Q: The target is the PTS EIIB type-2 domain-containing protein from Enterococcus, possibly a single domain of it: MKKVNILCVCGAGLGTSLMAKMKVDKLLKEVGLKANVEATDAGSVRGQKVDLIVTTEAISKALGEVAGSKMVTVKNFADNAEFRNSVLPILNEFMEAGE

The starting nanobody, numbered sequentially, is: QVQLQESGGGLVQAGGSLRLSCAASGRTRRLYEVGWFRQAPGKEREFVTAIVVRSGYTNYADSVKGRFTISRDNAKNTAYLQMNSLKPEDTAVYYCAGSSRVVYDSSEDMKYWGQGTQVTVSS

Predicted complex (target, then binder):
Amino acid sequence: MKKVNILCVCGAGLGTSLMAKMKVDKLLKEVGLKANVEATDAGSVRGQKVDLIVTTEAISKALGEVAGSKMVTVKNFADNAEFRNSVLPILNEFMEAGE
Amino acid sequence: QVQLQESGGGLVQAGGSLRLSCAASGRTRRLYEVGWFRQAPGKEREFVTAIVVRSGYTNYADSVKGRFTISRDNAKNTAYLQMNSLKPEDTAVYYCAGSSRVVYDSSEDMKYWGQGTQVTVSS
């Protein structure tokens, strides 16, 4: 079974990226999708092969296109509804593709 | 596609119990979430409860929390709604609904609908 790989990159430090990872892990459990989720800093992104990057608009602009990866930006990571609305559609796509 | 068929509705006295069933057939592998909505005369259709097929995660409307329980039998592709401590305000047509996505309580995002089963709670 192919696992989805997800990377959370939400700030210069790991604090906000770990919050994003926790929220992604909760969504994955609720929808029943198995995936590897890691939190990292922006400088480490290009050395990793991932299916989805969850990040901010600022970091997304700094990274530009990352070949082979989908990118989702979230404005307010503390807003659970916004976070879910931004991330859930991509998780549904992965579940449909894995069928 | 997916077809949904409700059963188990009827007339019951206040304080009583009923169990509704929703049998799914067709391309059931595409059924990711199953739920129940209800519509009383003159009112809009409202969310009651839903279960995510893969995870078993459940969500309930506040008005039914503690009284209603959703469950699922994976082998039979059948969801159940156990309704306890029924009140006259629970009187409605109950619809089974399903989605090929996880949509939680959104009726507009539900793709498959049953025909409905009447539940009438008398005083």
């Amino acid at each position: 079974m192919k696992k989805v790989n997800i990377l959370c990159v939400c700030g210069a430090g790991l604090g906000t990226s770990l919050m994003a990872k926790m929220k992604v892990d909760k969504l994955l459990k609720e929808v029943g999708l198995k995936a590897n989720v890691e939190a990292t800093d922006a400088g480490s992104v290009r050395g990793q092969k991932v299916d989805l990057i969850v990040t901010t608009e600022a970091i997304s602009k700094a990274l530009g296109e990352v070949a082979g990866s989908k990118m989702v930006t979230v404005k307010n990571f503390a807003d659970n509804a916004e976070f879910r609305n931004s991330v859930l559609p991509i998780l549904n796509e992965f579940m449909e593709a894995g069928e | 596609q997916v077809q949904l068929q409700e059963s188990g509705g009827g007339l019951v006295q206040a304080g009583g119990s009923l169990r509704l069933s929703c049998a799914a057939s067709g391309r059931t592998r595409r059924l990711y979430e199953v739920g129940w909505f209800r519509q009383a005369p003159g009112k809009e259709r409202e969310f009651v409860t839903a279960i995510v097929v893969r995870s078993g995660y459940t969500n309930y409307a506040d008005s039914v929390k503690g009284r209603f329980t959703i469950s699922r039998d994976n082998a039979k592709n059948t969801a159940y709604l156990q309704m306890n401590s029924l009140k006259p305000e629970d009187t409605a047509v109950y619809y089974c609904a399903g989605s090929s996505r996880v949509v939680y309580d959104s009726s507009e995002d539900m793709k498959y609908w049953g025909q409905g089963t009447q539940v009438t709670v008398s005083s």

A: Every structure here is a model, and every binding outcome is computed from it rather than measured.

Q: What does Tyr32Asn + Tyr104Glu do?

A: Predicted binding is reduced. In the starting binder, Tyr32 of CDR1 lies against the target's Met95 and hydrogen-bonds to its backbone. Tyr104 of CDR3 hydrogen-bonds to target Glu30 and rests on Arg84 and Leu88. The mutant cannot be placed reliably, plausibly because it gives up both rings and brings a negative charge near Glu30.

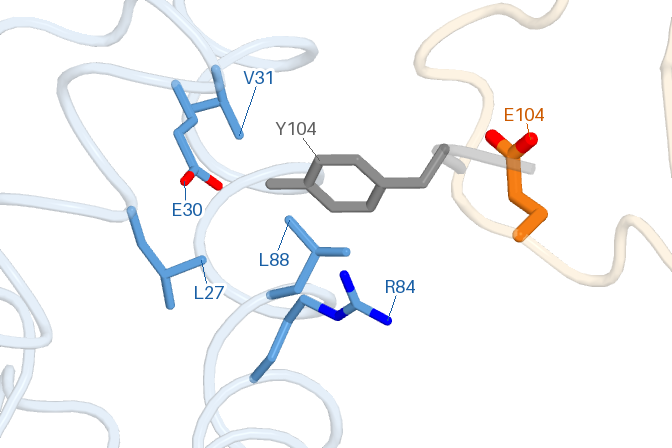
Tyr104Glu, overlaid on the earlier pose near Glu30, Arg84 and Leu88, with the old side chain gray, the new one orange and target residues blue. Dashes in these pictures mark polar contacts in a single prediction; the discussion ignores those that don't recur across predictions.

Q: And Val102Ile + Tyr104Gln?

A: This mutant comes out behind the starting design in the prediction. Val102, in CDR3, touches the target's Val31 and makes a backbone hydrogen bond to its Asn92. Isoleucine adds bulk there, while glutamine can hydrogen-bond but lacks tyrosine's broad face. With no dependable model of the complex, either could be responsible.

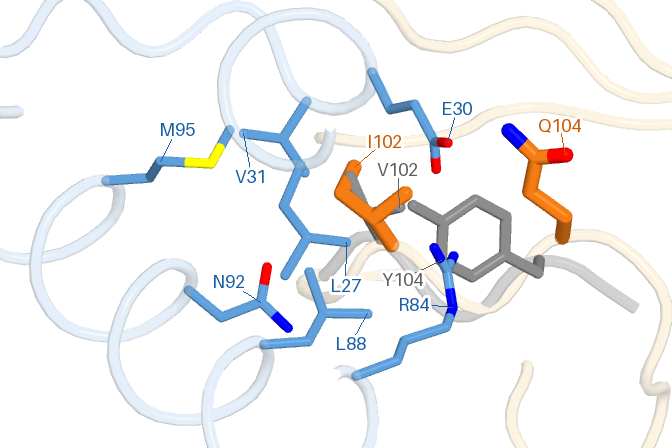
Val102Ile + Tyr104Gln among target Glu30, Val31, Leu88 and Asn92.

Q: What about Tyr32Arg + Ser107Glu?

A: Predicted binding is greatly improved, making this the incumbent. Arg32 keeps the hydrogen bond to the target's Met95 backbone and also lies against Glu99, in the terminal loop, forming a salt bridge. Binder Arg54 gains a hydrogen bond to the backbone of target Gly32. Position 107 in CDR3 has no steady contact before or after, so the long, positive arginine is the likelier cause, though it is not tested alone.

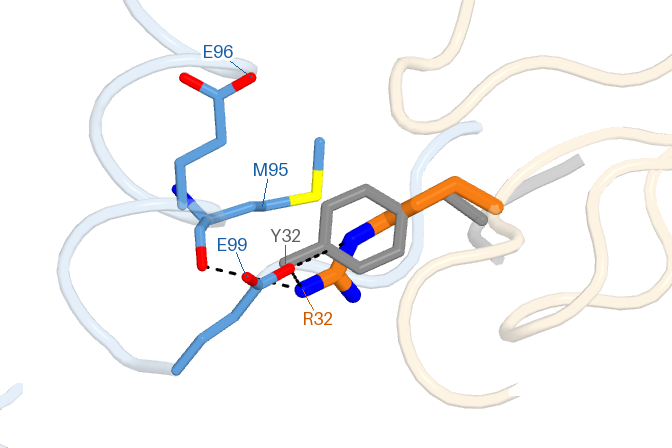
Tyr32Arg beside target Met95, Glu96 and Glu99.

Q: How does Tyr57Pro + Arg101Phe + Tyr104Lys fare?

A: It is expected to hurt badly. In the incumbent, Tyr57 of CDR2 leans on target Glu30, while Arg101 of CDR3 lies along target Asn92 and pairs with Glu96. The mutations remove those side chains along with the Tyr104 ring, and proline also constrains the backbone. No reliable complex emerges to separate the effects.

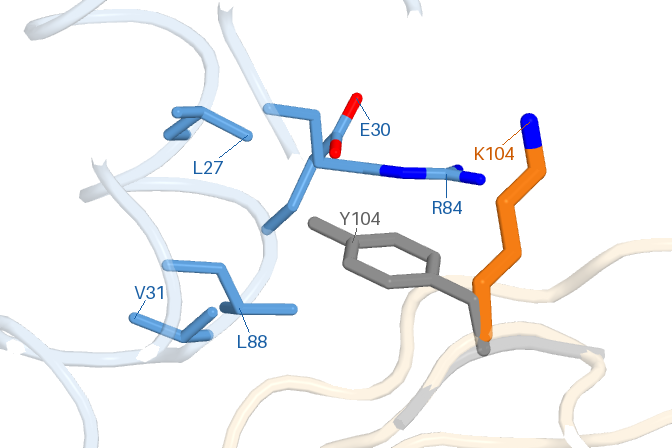
Tyr104Lys, overlaid on the earlier pose near target Glu30, Arg84 and Leu88.

Q: What happens with Arg54Val + Tyr57Phe + Asp109Gly?

A: The mutant comes out ahead in the prediction and becomes the incumbent. In CDR2, Val54 loses arginine's hydrogen bond and only grazes target Gly32. Phe57 still leans on target Glu30, suggesting that the hydroxyl is dispensable. Position 109 in CDR3 has no steady contact either way, and binder Arg32 now rests against target Met95. These shifts do not clearly explain the gain.

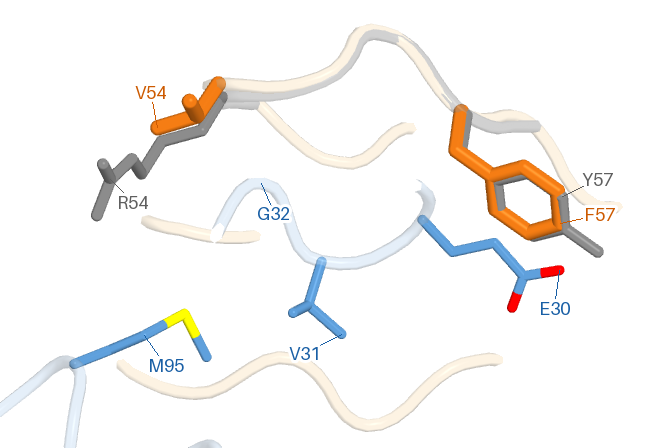
Arg54Val + Tyr57Phe near target Glu30, Val31 and Gly32.

Q: And Val102Met + Tyr104Lys?

A: Predicted binding is sharply reduced, and the binder's placement becomes uncertain. Methionine may be too long for valine's spot against target Val31. Lysine could in principle pair with target Glu30, but it brings positive charge near Arg84 and cannot cover Leu88 as a ring does.

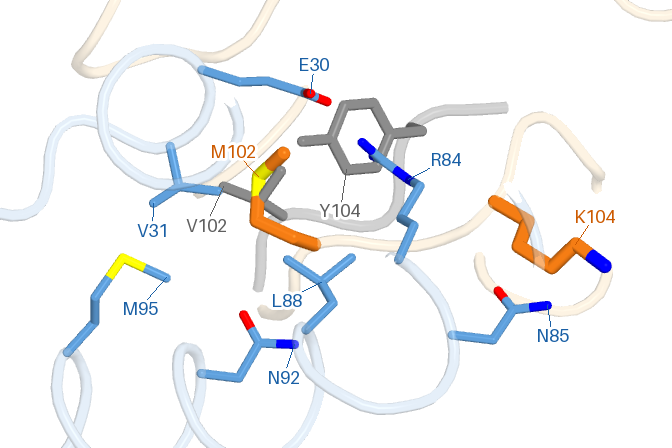
Val102Met + Tyr104Lys among target Glu30, Val31, Arg84 and Leu88.

Q: What does Val52Ile + Ser100Thr do?

A: It is expected to help, and it becomes the incumbent. Ile52 in CDR2 keeps valine's contact with target Val31, offering one more carbon to that hydrophobic spot. In CDR3, Ser100 only brushes target Glu96, and Thr100 has no steady contact. Elsewhere, binder Val102 now reaches target Leu88, and binder Asp105 forms a salt bridge with target Arg84. CDR3 seems better seated, though either mutation could be responsible.

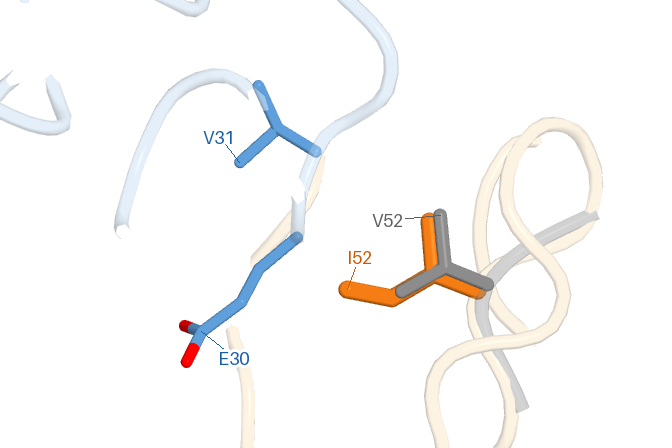
Val52Ile beside target Glu30 and Val31.

Q: What about Arg101Lys + Asp105Ile?

A: This one falls far behind in the prediction. Lys101 still touches target Asn92 but loses arginine's contact and salt bridge with Glu96, despite keeping the charge. Ile105 cannot pair with target Arg84 and makes no steady contact. Losing both CDR3 salt bridges probably accounts for the drop.

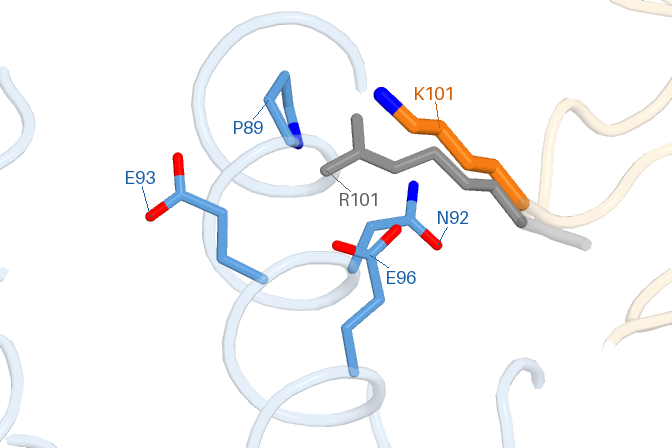
Arg101Lys near target Asn92, Glu93 and Glu96.

Q: And Leu31Ile + Glu33Gln?

A: Predicted binding is essentially unchanged, so the incumbent stays. Neither CDR1 position contacts the target steadily, before or after. Binder Val102 picks up a contact with target Met95, without evident benefit.

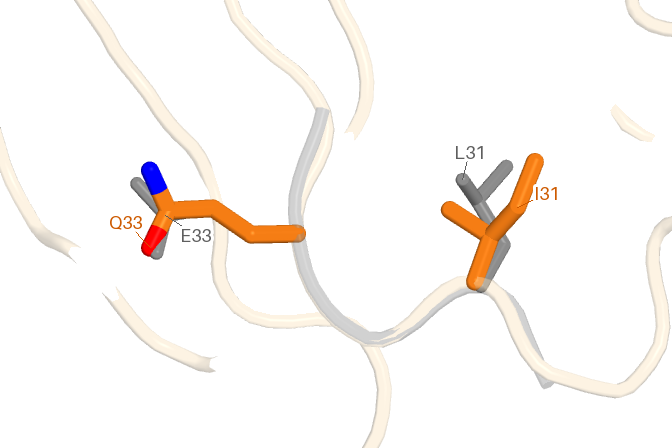
Leu31Ile + Glu33Gln, with no target residue close enough to draw.

Q: How about Glu33Gln + Ser106Asp?

A: The prediction puts it about level with the incumbent, which is kept. One mutation removes a negative charge from CDR1 and the other adds one to CDR3, but neither position has a steady partner on the target in either form.

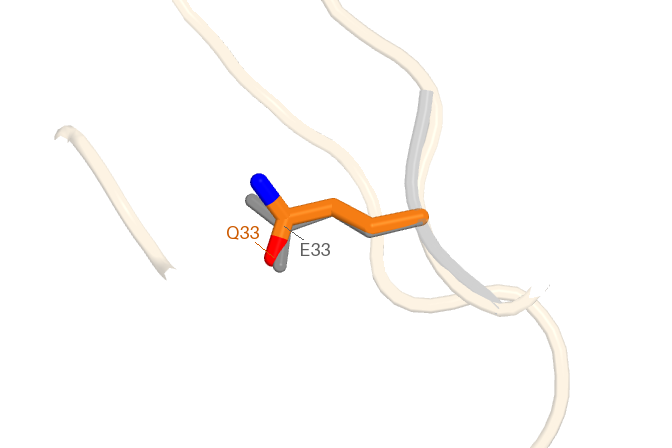
Glu33Gln + Ser106Asp, with Glu33Gln shown and no target residue close enough to draw.

Q: What comes of Tyr104Thr + Glu107Asp?

A: Predicted binding is much reduced. Thr104 touches and hydrogen-bonds to target Arg84 but loses tyrosine's contacts with Glu30 and Leu88. The salt bridge from binder Asp105 to Arg84 also goes, as does binder Arg32's side-chain contact with target Met95, while Ile52 gains a contact with Glu30. Position 107 still has no steady partner, so the likely problem is that threonine is too short to span the site.

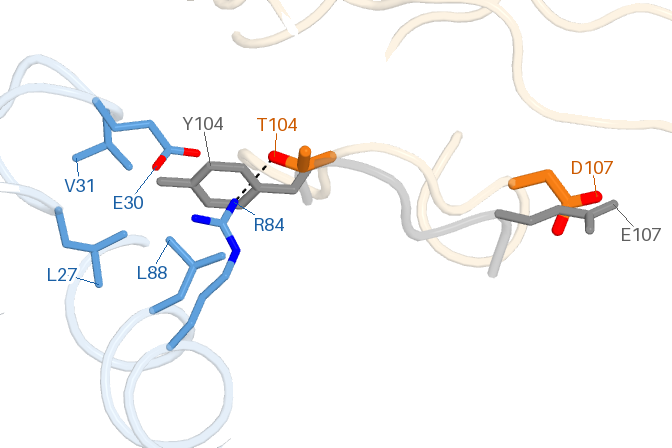
Tyr104Thr + Glu107Asp, with target Glu30, Arg84 and Leu88 drawn.

Q: And Ile52Gly + Tyr104Phe?

A: It is expected to hurt a great deal, and no trustworthy complex results. Glycine removes the side chain that meets target Val31. Phenylalanine keeps the ring but lacks the hydroxyl for bonding to target Glu30. Because they change together, the hydroxyl's own worth remains unknown.

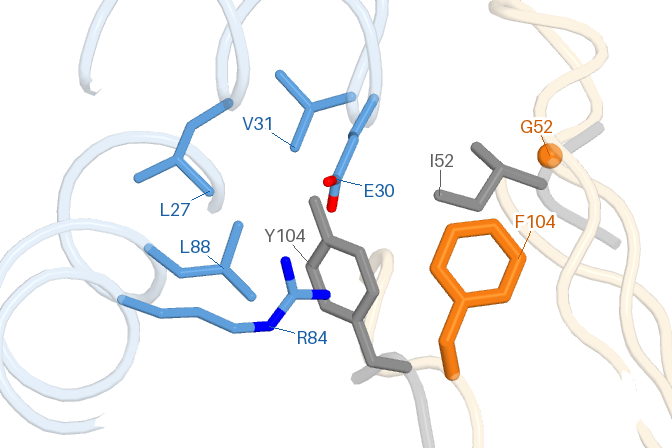
Ile52Gly + Tyr104Phe near target Glu30, Val31, Arg84 and Leu88.

Q: What does Arg30Tyr + Arg32Tyr + Asp105Pro do?

A: The mutant lands well behind the incumbent in the prediction, by a large margin and with no settled placement. Both CDR1 arginines form salt bridges with target Glu99 in the incumbent, and Asp105 pairs with target Arg84. The neutral replacements can make none of these pairs, and proline may also distort CDR3.

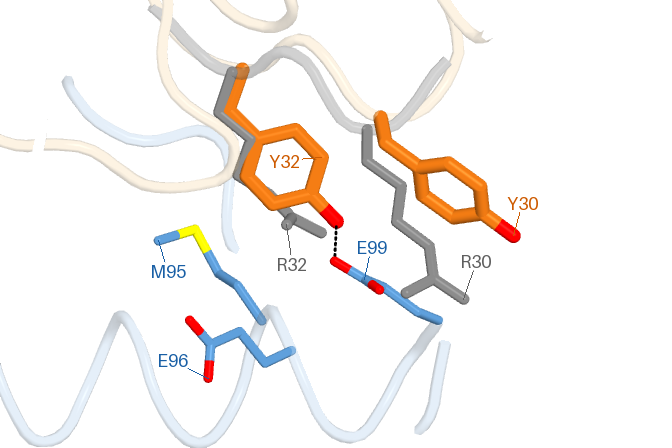
Arg30Tyr and Arg32Tyr near target Met95, Glu96 and Glu99.

Q: What about Arg32Lys + Val102Ala?

A: Predicted binding is reduced. Lys32 keeps the salt bridge to target Glu99 but loses both the backbone hydrogen bond and the side-chain contact with Met95. Ala102 retains target Val31 and the backbone bond to Asn92 but no longer reaches Leu88. Binder Tyr104 gains a contact with Val31, apparently not enough to compensate. Both replacements seem to do only part of the original job.

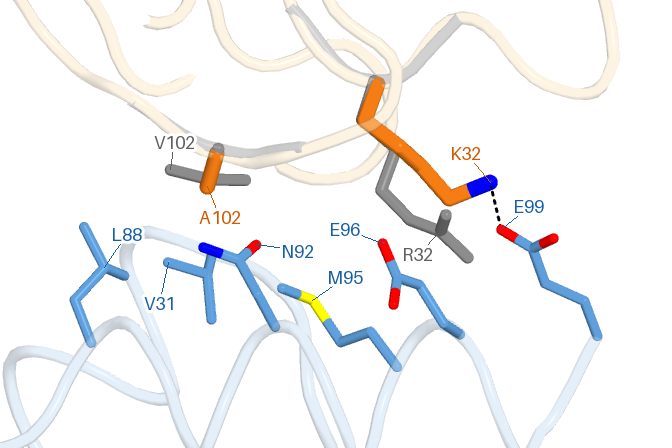
Arg32Lys + Val102Ala among target Val31, Leu88, Met95 and Glu99.

Q: How does Phe57Ile + Tyr104Trp fare?

A: A steep drop in binding is predicted. Isoleucine takes away the flat ring lying on target Glu30. Tryptophan is aromatic but bulkier than tyrosine, with its hydrogen-bond donor in a different place, and may not fit among Glu30, Arg84 and Leu88. The modelled complex is too uncertain to confirm either idea.

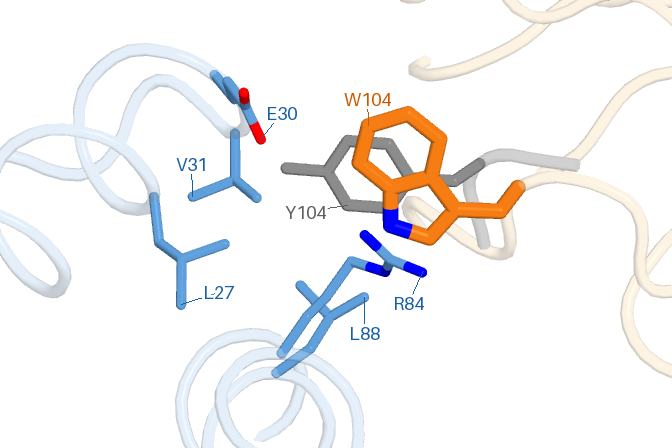
Tyr104Trp near target Glu30, Arg84 and Leu88.

Q: And Ser55Ile + Phe57Ile + Val102Phe?

A: It comes out far behind in the prediction, without a convincing placement. Ser55 in CDR2 hydrogen-bonds to the backbone of target Glu30, which an isoleucine side chain cannot do. The ring at binder position 57 is lost too, and Phe102 may crowd the space between target Val31 and Leu88.

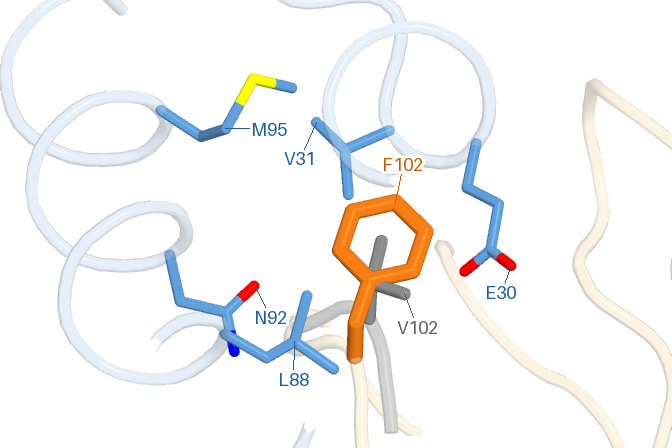
Val102Phe among target Val31, Leu88, Asn92 and Met95.

Q: Which design is best overall?

A: The incumbent carrying Tyr32Arg + Val52Ile + Arg54Val + Tyr57Phe + Ser100Thr + Ser107Glu + Asp109Gly. Its interface is modelled with confidence, and its predicted binding is greatly improved over the start: QVQLQESGGGLVQAGGSLRLSCAASGRTRRLREVGWFRQAPGKEREFVTAIIVVSGFTNYADSVKGRFTISRDNAKNTAYLQMNSLKPEDTAVYYCAGSTRVVYDSEEGMKYWGQGTQVTVSS

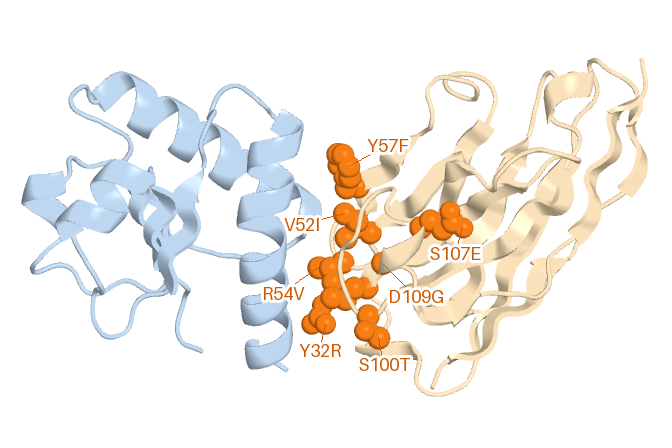
The whole final complex, with the target pale blue, the binder pale orange and side chains that differ from the start as orange spheres.

Q: What does this target want from a binder?

A: The predictions favor hydrophobic contact with the target's helical residues Val31 and Leu88, flanked by complementary charges. On the binder, that means medium-sized branched side chains, Ile52 and Val102, with the backbone of 102 bonding to target Asn92. Tyr104 spans target Glu30, Arg84 and Leu88, and every mutant replacing it falls behind, though always with another mutation present. An aromatic ring at 57 and the small, polar Ser55 also engage Glu30.

For the charges, the models favor binder arginines at 30 and 32 for target Glu99, arginine at 101 for Glu96, and aspartate at 105 for Arg84. Lysine at 32 or 101 keeps fewer of arginine's contacts.

The predictions argue against removing those charge pairs, replacing Tyr104, shrinking 52 or resizing 102, although mutations made together share the blame. The changes tried at binder positions 31, 33 and 106, which lack steady target contacts, make little predicted difference.